# Shaping a minibinder for a BioF2-like acetyltransferase

The target is a bacterial protein containing a BioF2-like acetyltransferase domain, and the sequence here may represent just one domain of it. Its binding site spans strands, loops and helices, mixing hydrophobic surfaces with charged side chains.

Target sequence: MLSISRTRWGIQIQQIYFPKEPDFHVRPSTDLVGITQSIVPIEGLKPIETLQQDLSKREEALFGEISKSARQQIKQAGKTSGLFTFINVNPSDEDITVFQEFYNKAADRKHTDRCTDFHVEKLKLLRDQKALVMTKIEGEGEGALCYRVYAADGERAMPFYSASHFRLTGDSQFRRLVGKAHRLLKWENILWFKNNGYLIYDSGGLTPDPNVRNFKLEFGGTIKTEYSGYLPYSTAGKLVLKVRNLKSHW

The starting binder, 90 residues long: VEVFDIYEVLDSFFRDIDADVSGYERSASPYSSYYSSDDEPGNGVLSAEQRALAVELLVLMLRRVRGEDADFRTRSVLDKNRELYLYVFR

A model of the two together, with the target as the first chain:
């Protein structure tokens, strides 16, 4: 279980990851508690399907659960000279800024939300608790090709960011290299967490989008239902959630 | 001051906090889709009561952050909307 606290626009927000019991501690003056993947249902939280791998299995069994096509791509990337994987369990502020810039460049081109300074504050708070694992794979002469960033509580590791390098010209050979490199990175991350005593590799939520869902399913695992959302802990928190419910109408 | 500018502050706030609580990986890669599809722009008109709730929240936030933690864009919105705040909640 992980807990961090931040302020945004004067609203006191506590985020709690992977609670096993509904009796988690809430800091004084908290307006909102954000719950990510509670094992137990709690009133006000929404169910989410997550894809989880049991890391107590032998390496050979875990690799065998990966699809044939993805296993081939991992092996090909592993034989490719000039690919280098890095696992950073204590990223500096500069390392986090470099990730933010890499992510936001790709996010802008895909027209998706940026990693803002509010989100960077979370990365730093998780790092300071030794609960941030920042990973990348680099290509010789290319720099970073992919990032995967994890929240890790010593028992469960779950990625909450990933990003891939994007070229303007759309070179298909480069895109294939990035795809293979990403799969190798993910496999090496799974092994690293296993070898460091983790029990669960949680790929996170499964969307109904078949492309995203199928990509996550390539690595095997079991679908579990867990619970996420915000709970109000003050009059201000209740007001925030009332206004949040109006967002779909404006 | 436009009502739209006020709602942009709230939209930015909710995008920030919603991204943090979901169990969905935030991904900017060729093989991922985006999990924030609930950001679809609303095209309905809020009732007077609904607008009052949004303004009440903004006023609460403005009172809590006055001159302290606001970024440059946020402070510009605050400076431009002070008259509306005083007018609505006097």

All structures and outcomes here are computed, and none has been checked by experiment. Each trial makes substitutions in the parent, the best design so far. Substitutions always belong to the binder, and target residues are marked as such.

## The two binder helices and their neighbors

Problem 1. In the binder's first helix, F14 rests against target V240, V243, R244, K247 and W250. D18 forms a salt bridge with target R244, and D11 grazes target K247 and W250. What do D11T, F14L and D18P do?

Solution. Predicted affinity falls, and the parent stays. L14 keeps only target W250, P18 loses the salt bridge, and T11 makes no lasting contact. Leucine probably covers this patch less well than a ring, while proline may strain the helix.

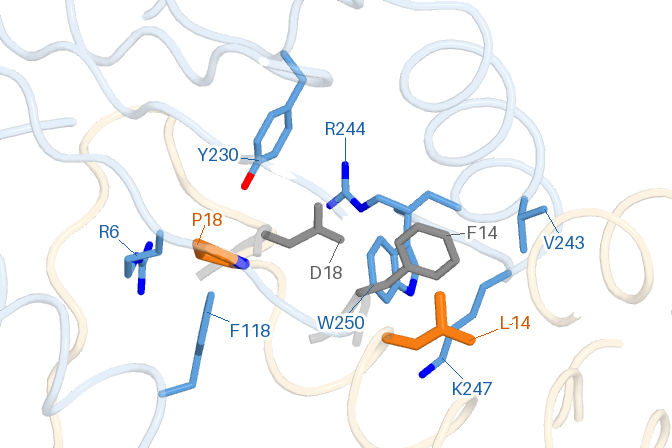
F14L and D18P near target V243, R244 and W250, with old side chains gray, new ones orange and target residues blue. These views use one predicted model apiece and draw its polar contacts as dashes; the discussion ignores those that don't recur across predictions.

Problem 2. Binder L10 touches target W250, F13 lies against target R8, W9, I11 and V240, and D18 pairs with target R244. How do L10W, F13I and D18E fare?

Solution. The calculation disfavors them, so they are dropped. The pose shifts: W10 meets target V243 and L246, I13 retains only target W9, and E18 preserves the salt bridge. Making room for tryptophan may displace the helix.

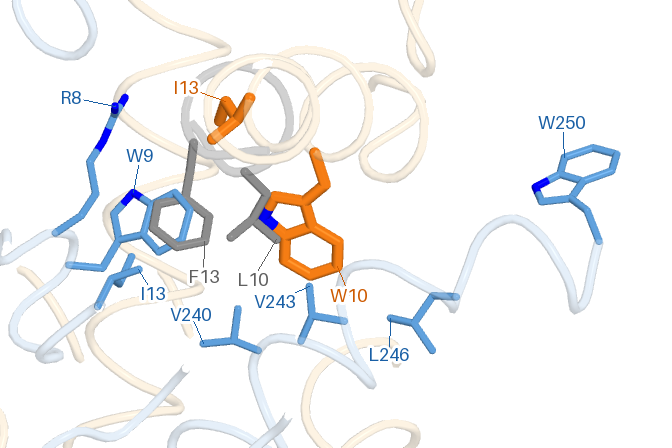
F13I and L10W among target W9, V243, L246 and W250.

Problem 3. Binder S27, in a strand, hydrogen-bonds to target S162. L53, in the second helix, touches target L246, while L78 has no stable partner on the target. What follows from S27L, L53M and L78V?

Solution. Predicted affinity holds about level, and the parent stays. L27 trades its hydrogen bond for packing against target S162 and V212, M53 adds target K242, and V78 remains uninvolved. Gains and losses may cancel.

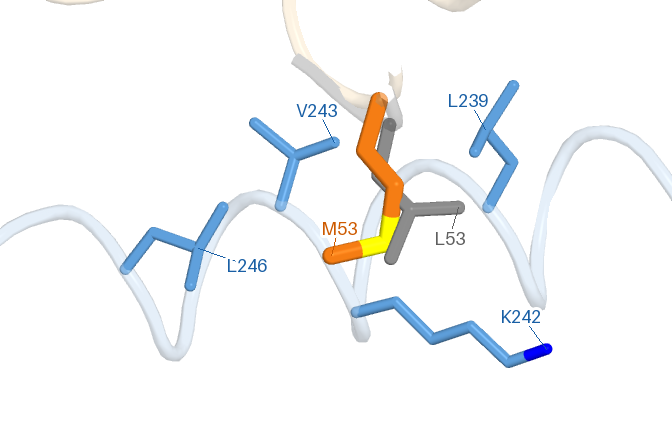
L53M beside target K242 and L246.

Problem 4. Binder L10 meets target W250, D18 bridges to target R244, and A54 skims target V243 and W250. What about L10A, D18S and A54L?

Solution. The calculation has no clear preference, leaving the parent in place. A10 still reaches target W250, L54 brushes target V243, and S18 loses contact. The salt bridge appears dispensable here.

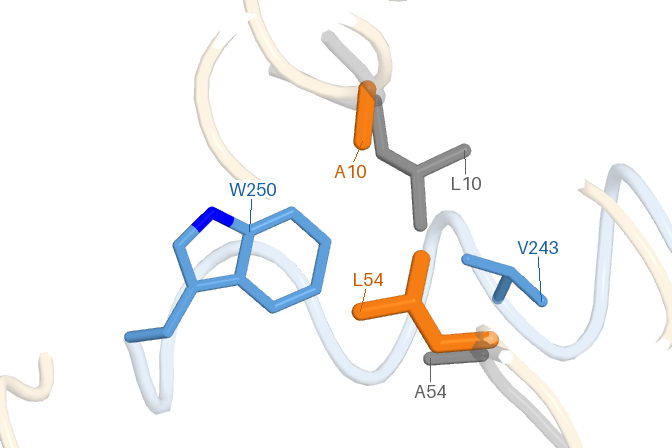
L10A and A54L near target V243 and W250.

Problem 5. Binder F14 covers the patch around target V243, L58 has no lasting contact, and T74 touches target W9. What comes of F14Y, L58M and T74V?

Solution. Predicted affinity rises, and all three enter the parent. Y14 keeps the ring's packing and adds hydrogen bonds to the backbone of target V240 and R244. M58 reaches target W9 as V74 lets go of it. Both the hydroxyl and the flexible methionine could contribute.

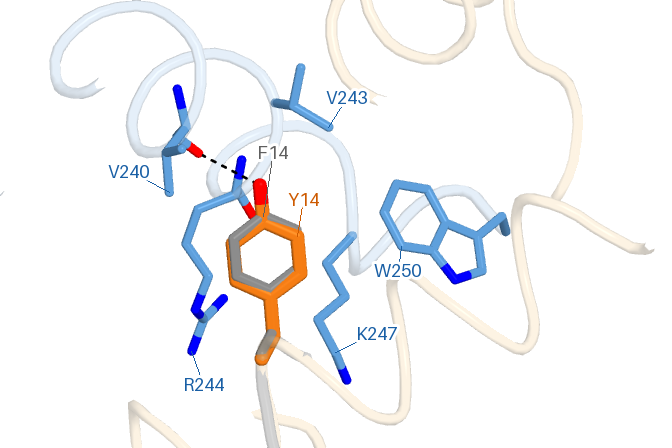
F14Y against target V240, V243, R244, K247 and W250.

## The paired strand and surrounding contacts

Problem 6. Binder Y24 lies on target I48, G205, L206 and T207. A28 tucks against target Y103, A106, A107 and A163 while pairing its backbone with target S162 and S164. E40 grazes target S248. How are Y24F, A28L and E40I received?

Solution. They are strongly disfavored and discarded. No reliable pose emerges, so the new contacts are unknown. Leucine might fit poorly at position 28, but that remains a guess.

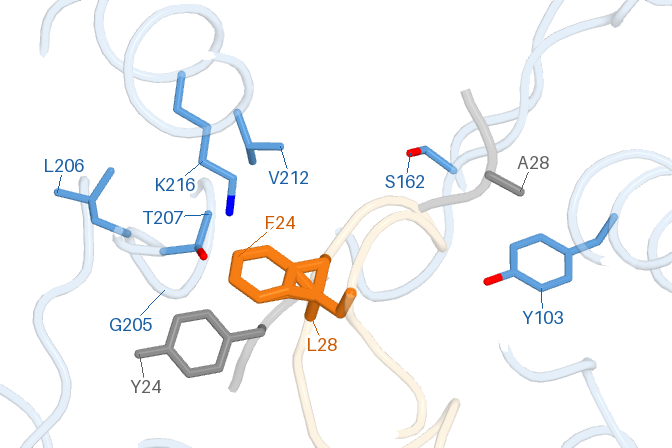
A28L and Y24F, overlaid on the parent's pose, near target Y103, S162 and L206.

Problem 7. Binder R26 hydrogen-bonds to target H119, Y161 and the backbone of D113 and R114, and its own backbone pairs with target F160 and S162. Y35 brushes target D113, and E56 rests on target L239. What do R26Q, Y35L and E56D bring?

Solution. Predicted affinity falls sharply, so the parent stays. Q26 keeps the backbone pairing and its packing against target Y161 but loses the side-chain bonds. L35 is out of contact, and the shorter D56 hardly reaches target L239. The losses may add up, though none can be singled out.

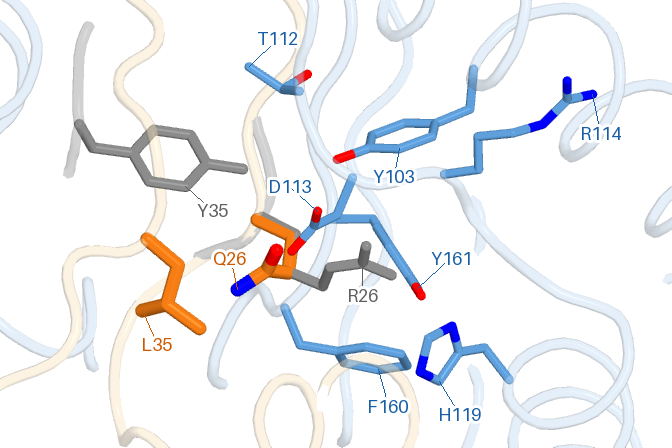
R26Q and Y35L near target D113, R114, H119 and Y161.

Problem 8. Binder D11 and D18 form salt bridges with target K247 and R244, respectively. Loop residue Y31 contacts target G179, H182, R183 and F215. What happens with D11S, D18E and Y31D?

Solution. Little change is expected, and the parent is retained. S11 loses its bridge, E18 keeps its own, and binder D31 touches only target F215. The tyrosine's broad contacts seem to add little.

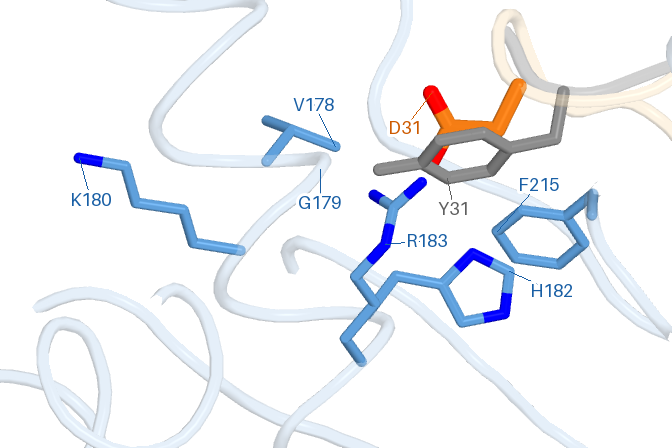
Y31D beside target G179, H182, R183 and F215.

Problem 9. Binder Y24 covers target I48 and G205 through T207, S33 skims target V212, and V65 meets target W9. Where do Y24G, S33Y and V65T lead?

Solution. The calculation rates them about even with the parent, which stays. G24 gives up the ring's packing, Y33 settles against target D209 and V212, and T65 retains target W9. Either the old ring matters little or the new one compensates.

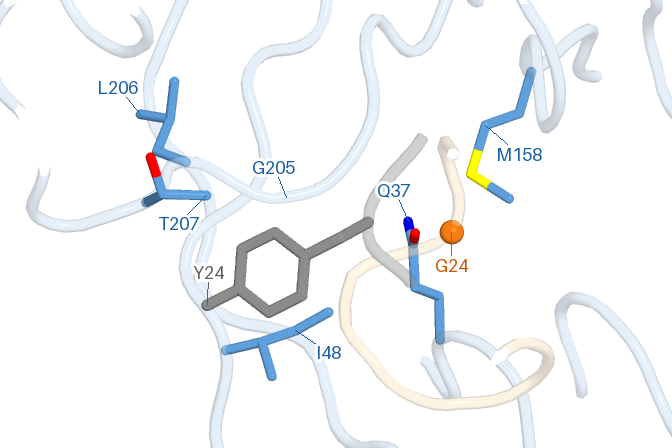
Y24G near target I48, G205, L206 and T207.

Problem 10. Binder S27 bonds to target S162, and L57 sits on target L239, V240 and V243. R64 bonds to the backbone of target G10 and bridges to target D31. What is the effect of S27D, L57Y and R64H?

Solution. The set is expected to hurt badly and is dropped. Without a dependable pose, causes are speculative: aspartate may bury a charge, tyrosine may crowd the hydrophobic patch, and histidine may forfeit the salt bridge.

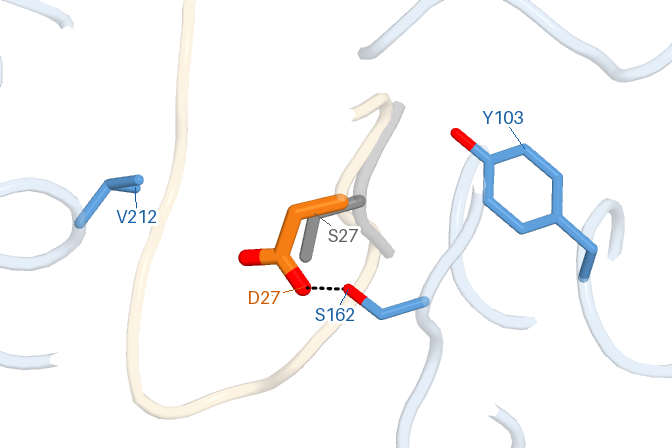
S27D near target Y103, S162 and V212.

Problem 11. Binder Y14 bonds to the backbone of target V240 and R244, A28 nestles by target Y103, A106 and A107, and L57 meets target L239, V240 and V243. How do Y14P, A28G and L57V compare?

Solution. A large fall in predicted affinity rules them out. P14 loses the hydrogen bonds and touches only target R244 and K247. G28 keeps backbone pairing but loses packing, while V57 retains its partners. Proline probably disturbs the helix, and glycine may loosen the strand.

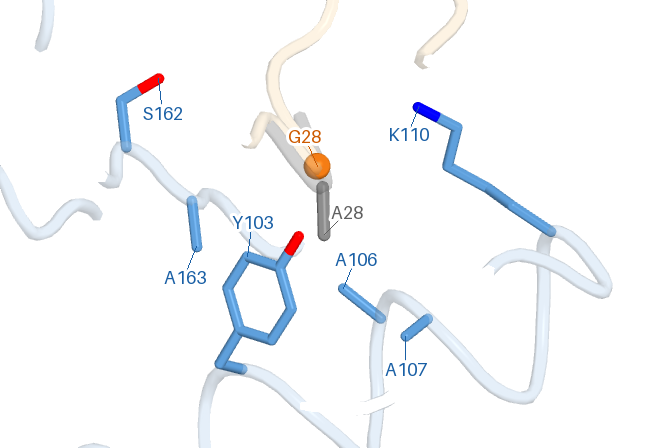
A28G beside target Y103, A106, A107 and S162.

Problem 12. Binder R26 bonds through its side chain to target D113, R114, H119 and Y161. Q50 touches target L246, and L60 touches target A236. What do R26M, Q50H and L60M change?

Solution. They are expected neither to help nor to hurt, and the parent stays. H50 and M60 keep their partners. M26 loses the side-chain bonds but preserves backbone pairing, much as glutamine does, so losing those bonds is unlikely to explain trial 7 alone.

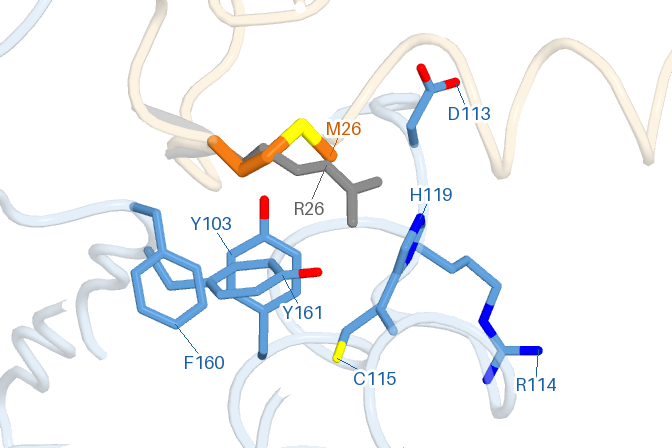
R26M among target D113, H119, F160 and Y161.

Problem 13. Binder Y7 touches target W250, and Y14 lies on the patch around target V240 and R244. S29 contacts target A163 and S164, and its backbone bonds to target K110. What results from Y7Q, Y14E and S29E?

Solution. The calculation strongly disfavors the set and finds no trustworthy pose, so the parent stands. Replacing a ring with a charge beside the target's valines is a plausible cost, though the other substitutions may share the blame.

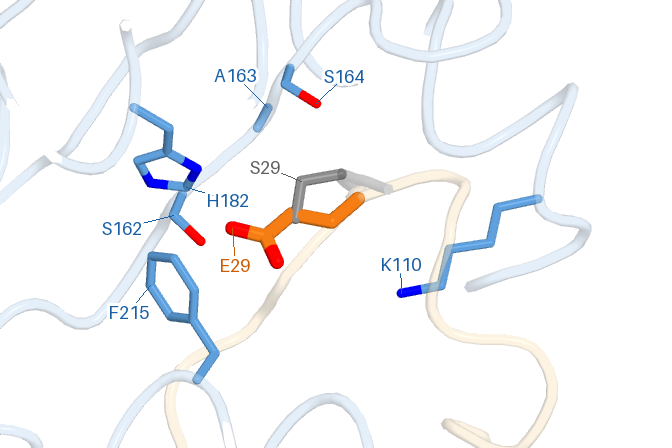
S29E near target K110, A163 and S164.

## The long loop and outer surface

Problem 14. Binder E40 only grazes target S248, while strand residues R82 and E83 have no lasting target contact. What do E40L, R82N and E83R do?

Solution. They are favored by the calculation and join the parent. None of the new residues holds a target contact. Elsewhere, binder S12 gains a hydrogen bond to target R8, while binder Y14 and S29 lose some packing. These contacts do not explain the gain.

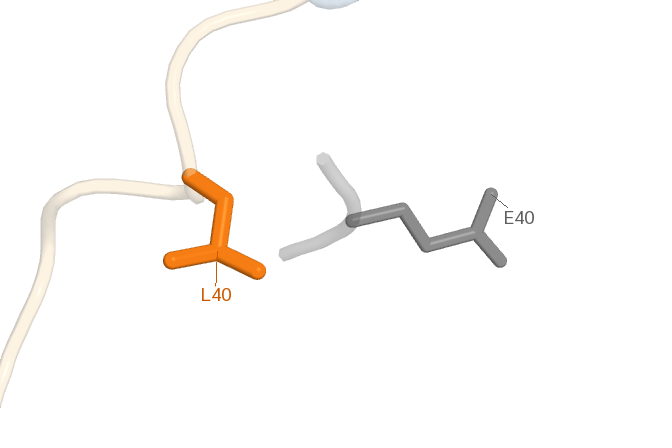
E40L, with the old binder overlaid on the new pose and no target residue near enough to draw.

## Contacts along the first helix and strand

Problem 15. Binder D20 bridges to target R6 and K122, R26 pairs with target F160 and S162, and G42 shares a backbone bond with target W250. How do D20I, R26L and G42S fare?

Solution. Predicted affinity barely moves, and the parent remains. I20 keeps its backbone bonds to target Q15 and T36 and lies against target Q15 and F118. L26 and S42 lose contact. New packing may offset the lost bridges, but the tolerance at position 26 is unexplained.

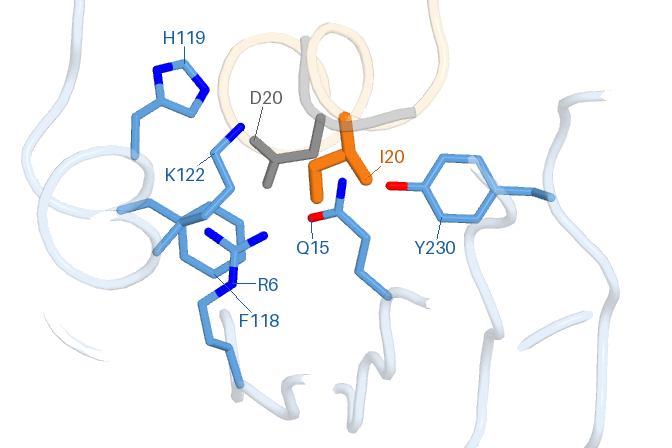
D20I among target R6, Q15, F118 and K122.

Problem 16. Binder F13 contacts target R8, W9, I11 and V240, and V21 contacts target G34, I35, G229 and Y230. A28 sits by target Y103, A106 and A107. What about F13I, V21Y and A28Y?

Solution. The calculation finds a near tie, so nothing carries forward. I13 keeps target R8 and W9, and Y21 hydrogen-bonds to target Q15 and the I35 backbone. Y28 lies against target A106 and K110, still paired with target S162. Size alone at position 28 therefore seems not to explain trial 6.

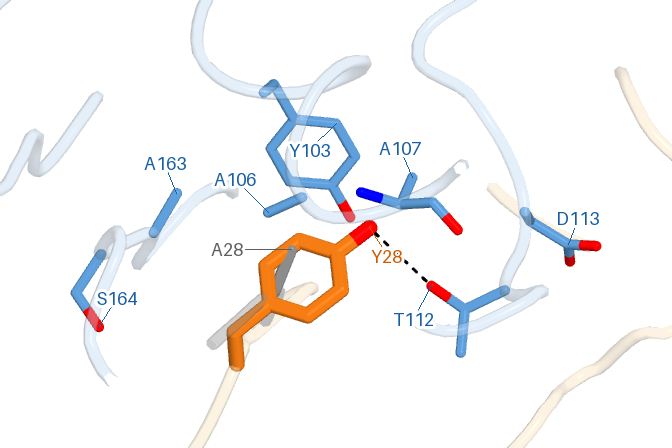
A28Y near target Y103, A106, A107 and S164.

Problem 17. Binder D16 bridges to target R8 and bonds to target T116. Y35 rests on target K110 and T112, and D38 sits near the like charge of target D113. What follows from D16S, Y35I and D38E?

Solution. No real shift in affinity is predicted, and the parent stays. S16 hydrogen-bonds to target R8, while I35 and E38 lose contact. That bond and relief from repulsion may balance the losses.

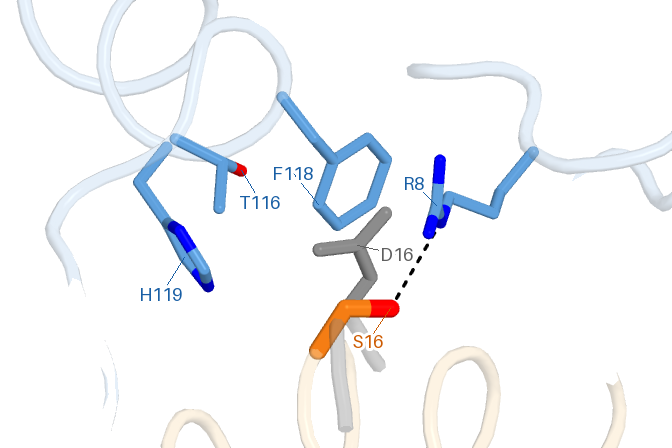
D16S beside target R8, T116, F118 and H119.

Problem 18. Binder E25 bridges to target R148 and contacts target P159, Y161 and S162. V45 shares a backbone bond with target H249, and L60 touches target A236. What comes of E25R, V45A and L60D?

Solution. Predicted affinity is about unchanged, and the parent is kept. R25 loses contact, A45 preserves the backbone bond, and D60 only skims target I11 and A236. The contacts do not show why reversing a charge costs so little.

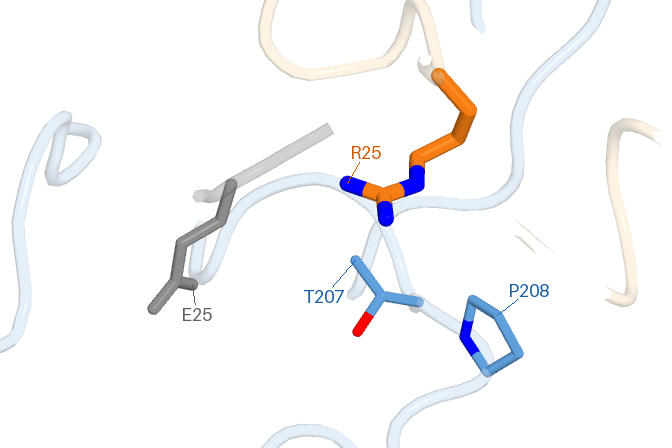
E25R near target T207 and P208, with the old binder overlaid on the new pose.

## The whole interface

The best design comes from trial 14 and carries F14Y, L58M, T74V, E40L, R82N and E83R. The calculation strongly favors it over the start and models its interface with confidence.

Final sequence: VEVFDIYEVLDSFYRDIDADVSGYERSASPYSSYYSSDDLPGNGVLSAEQRALAVELMVLMLRRVRGEDADFRVRSVLDKNNRLYLYVFR

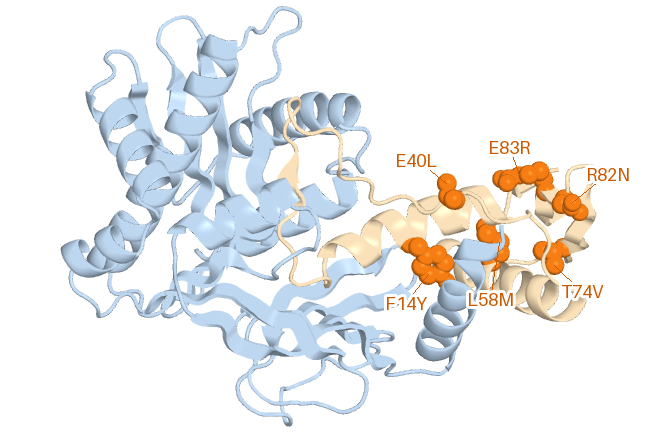
The final complex, with the target pale blue, the binder pale orange and side chains changed from the start as orange spheres.

The predictions favor an aromatic residue at binder position 14, especially tyrosine, which combines packing with bonds to the backbone of target V240 and R244. Every set placing leucine, proline or glutamate there is disfavored. The favored design also sets hydrophobic L57 against target L239, V240 and V243, and gathers F13, M58 and M61 around target W9.

Along the strand, it pairs the backbone of binder positions 26 and 28 with target F160, S162 and S164. Alanine is the best-supported choice at 28, with tyrosine tolerated, whereas leucine and glycine appear only in strongly disfavored sets. Salt bridges from binder positions 11, 16, 18, 20 and 25 each seem negotiable.

The predictions argue against proline in the first helix, and for caution with acidic residues at 27 and 29, glutamine at 26, and changes to binder E56, L57 and R64. Because substitutions always come in groups, each of these preferences remains an inference.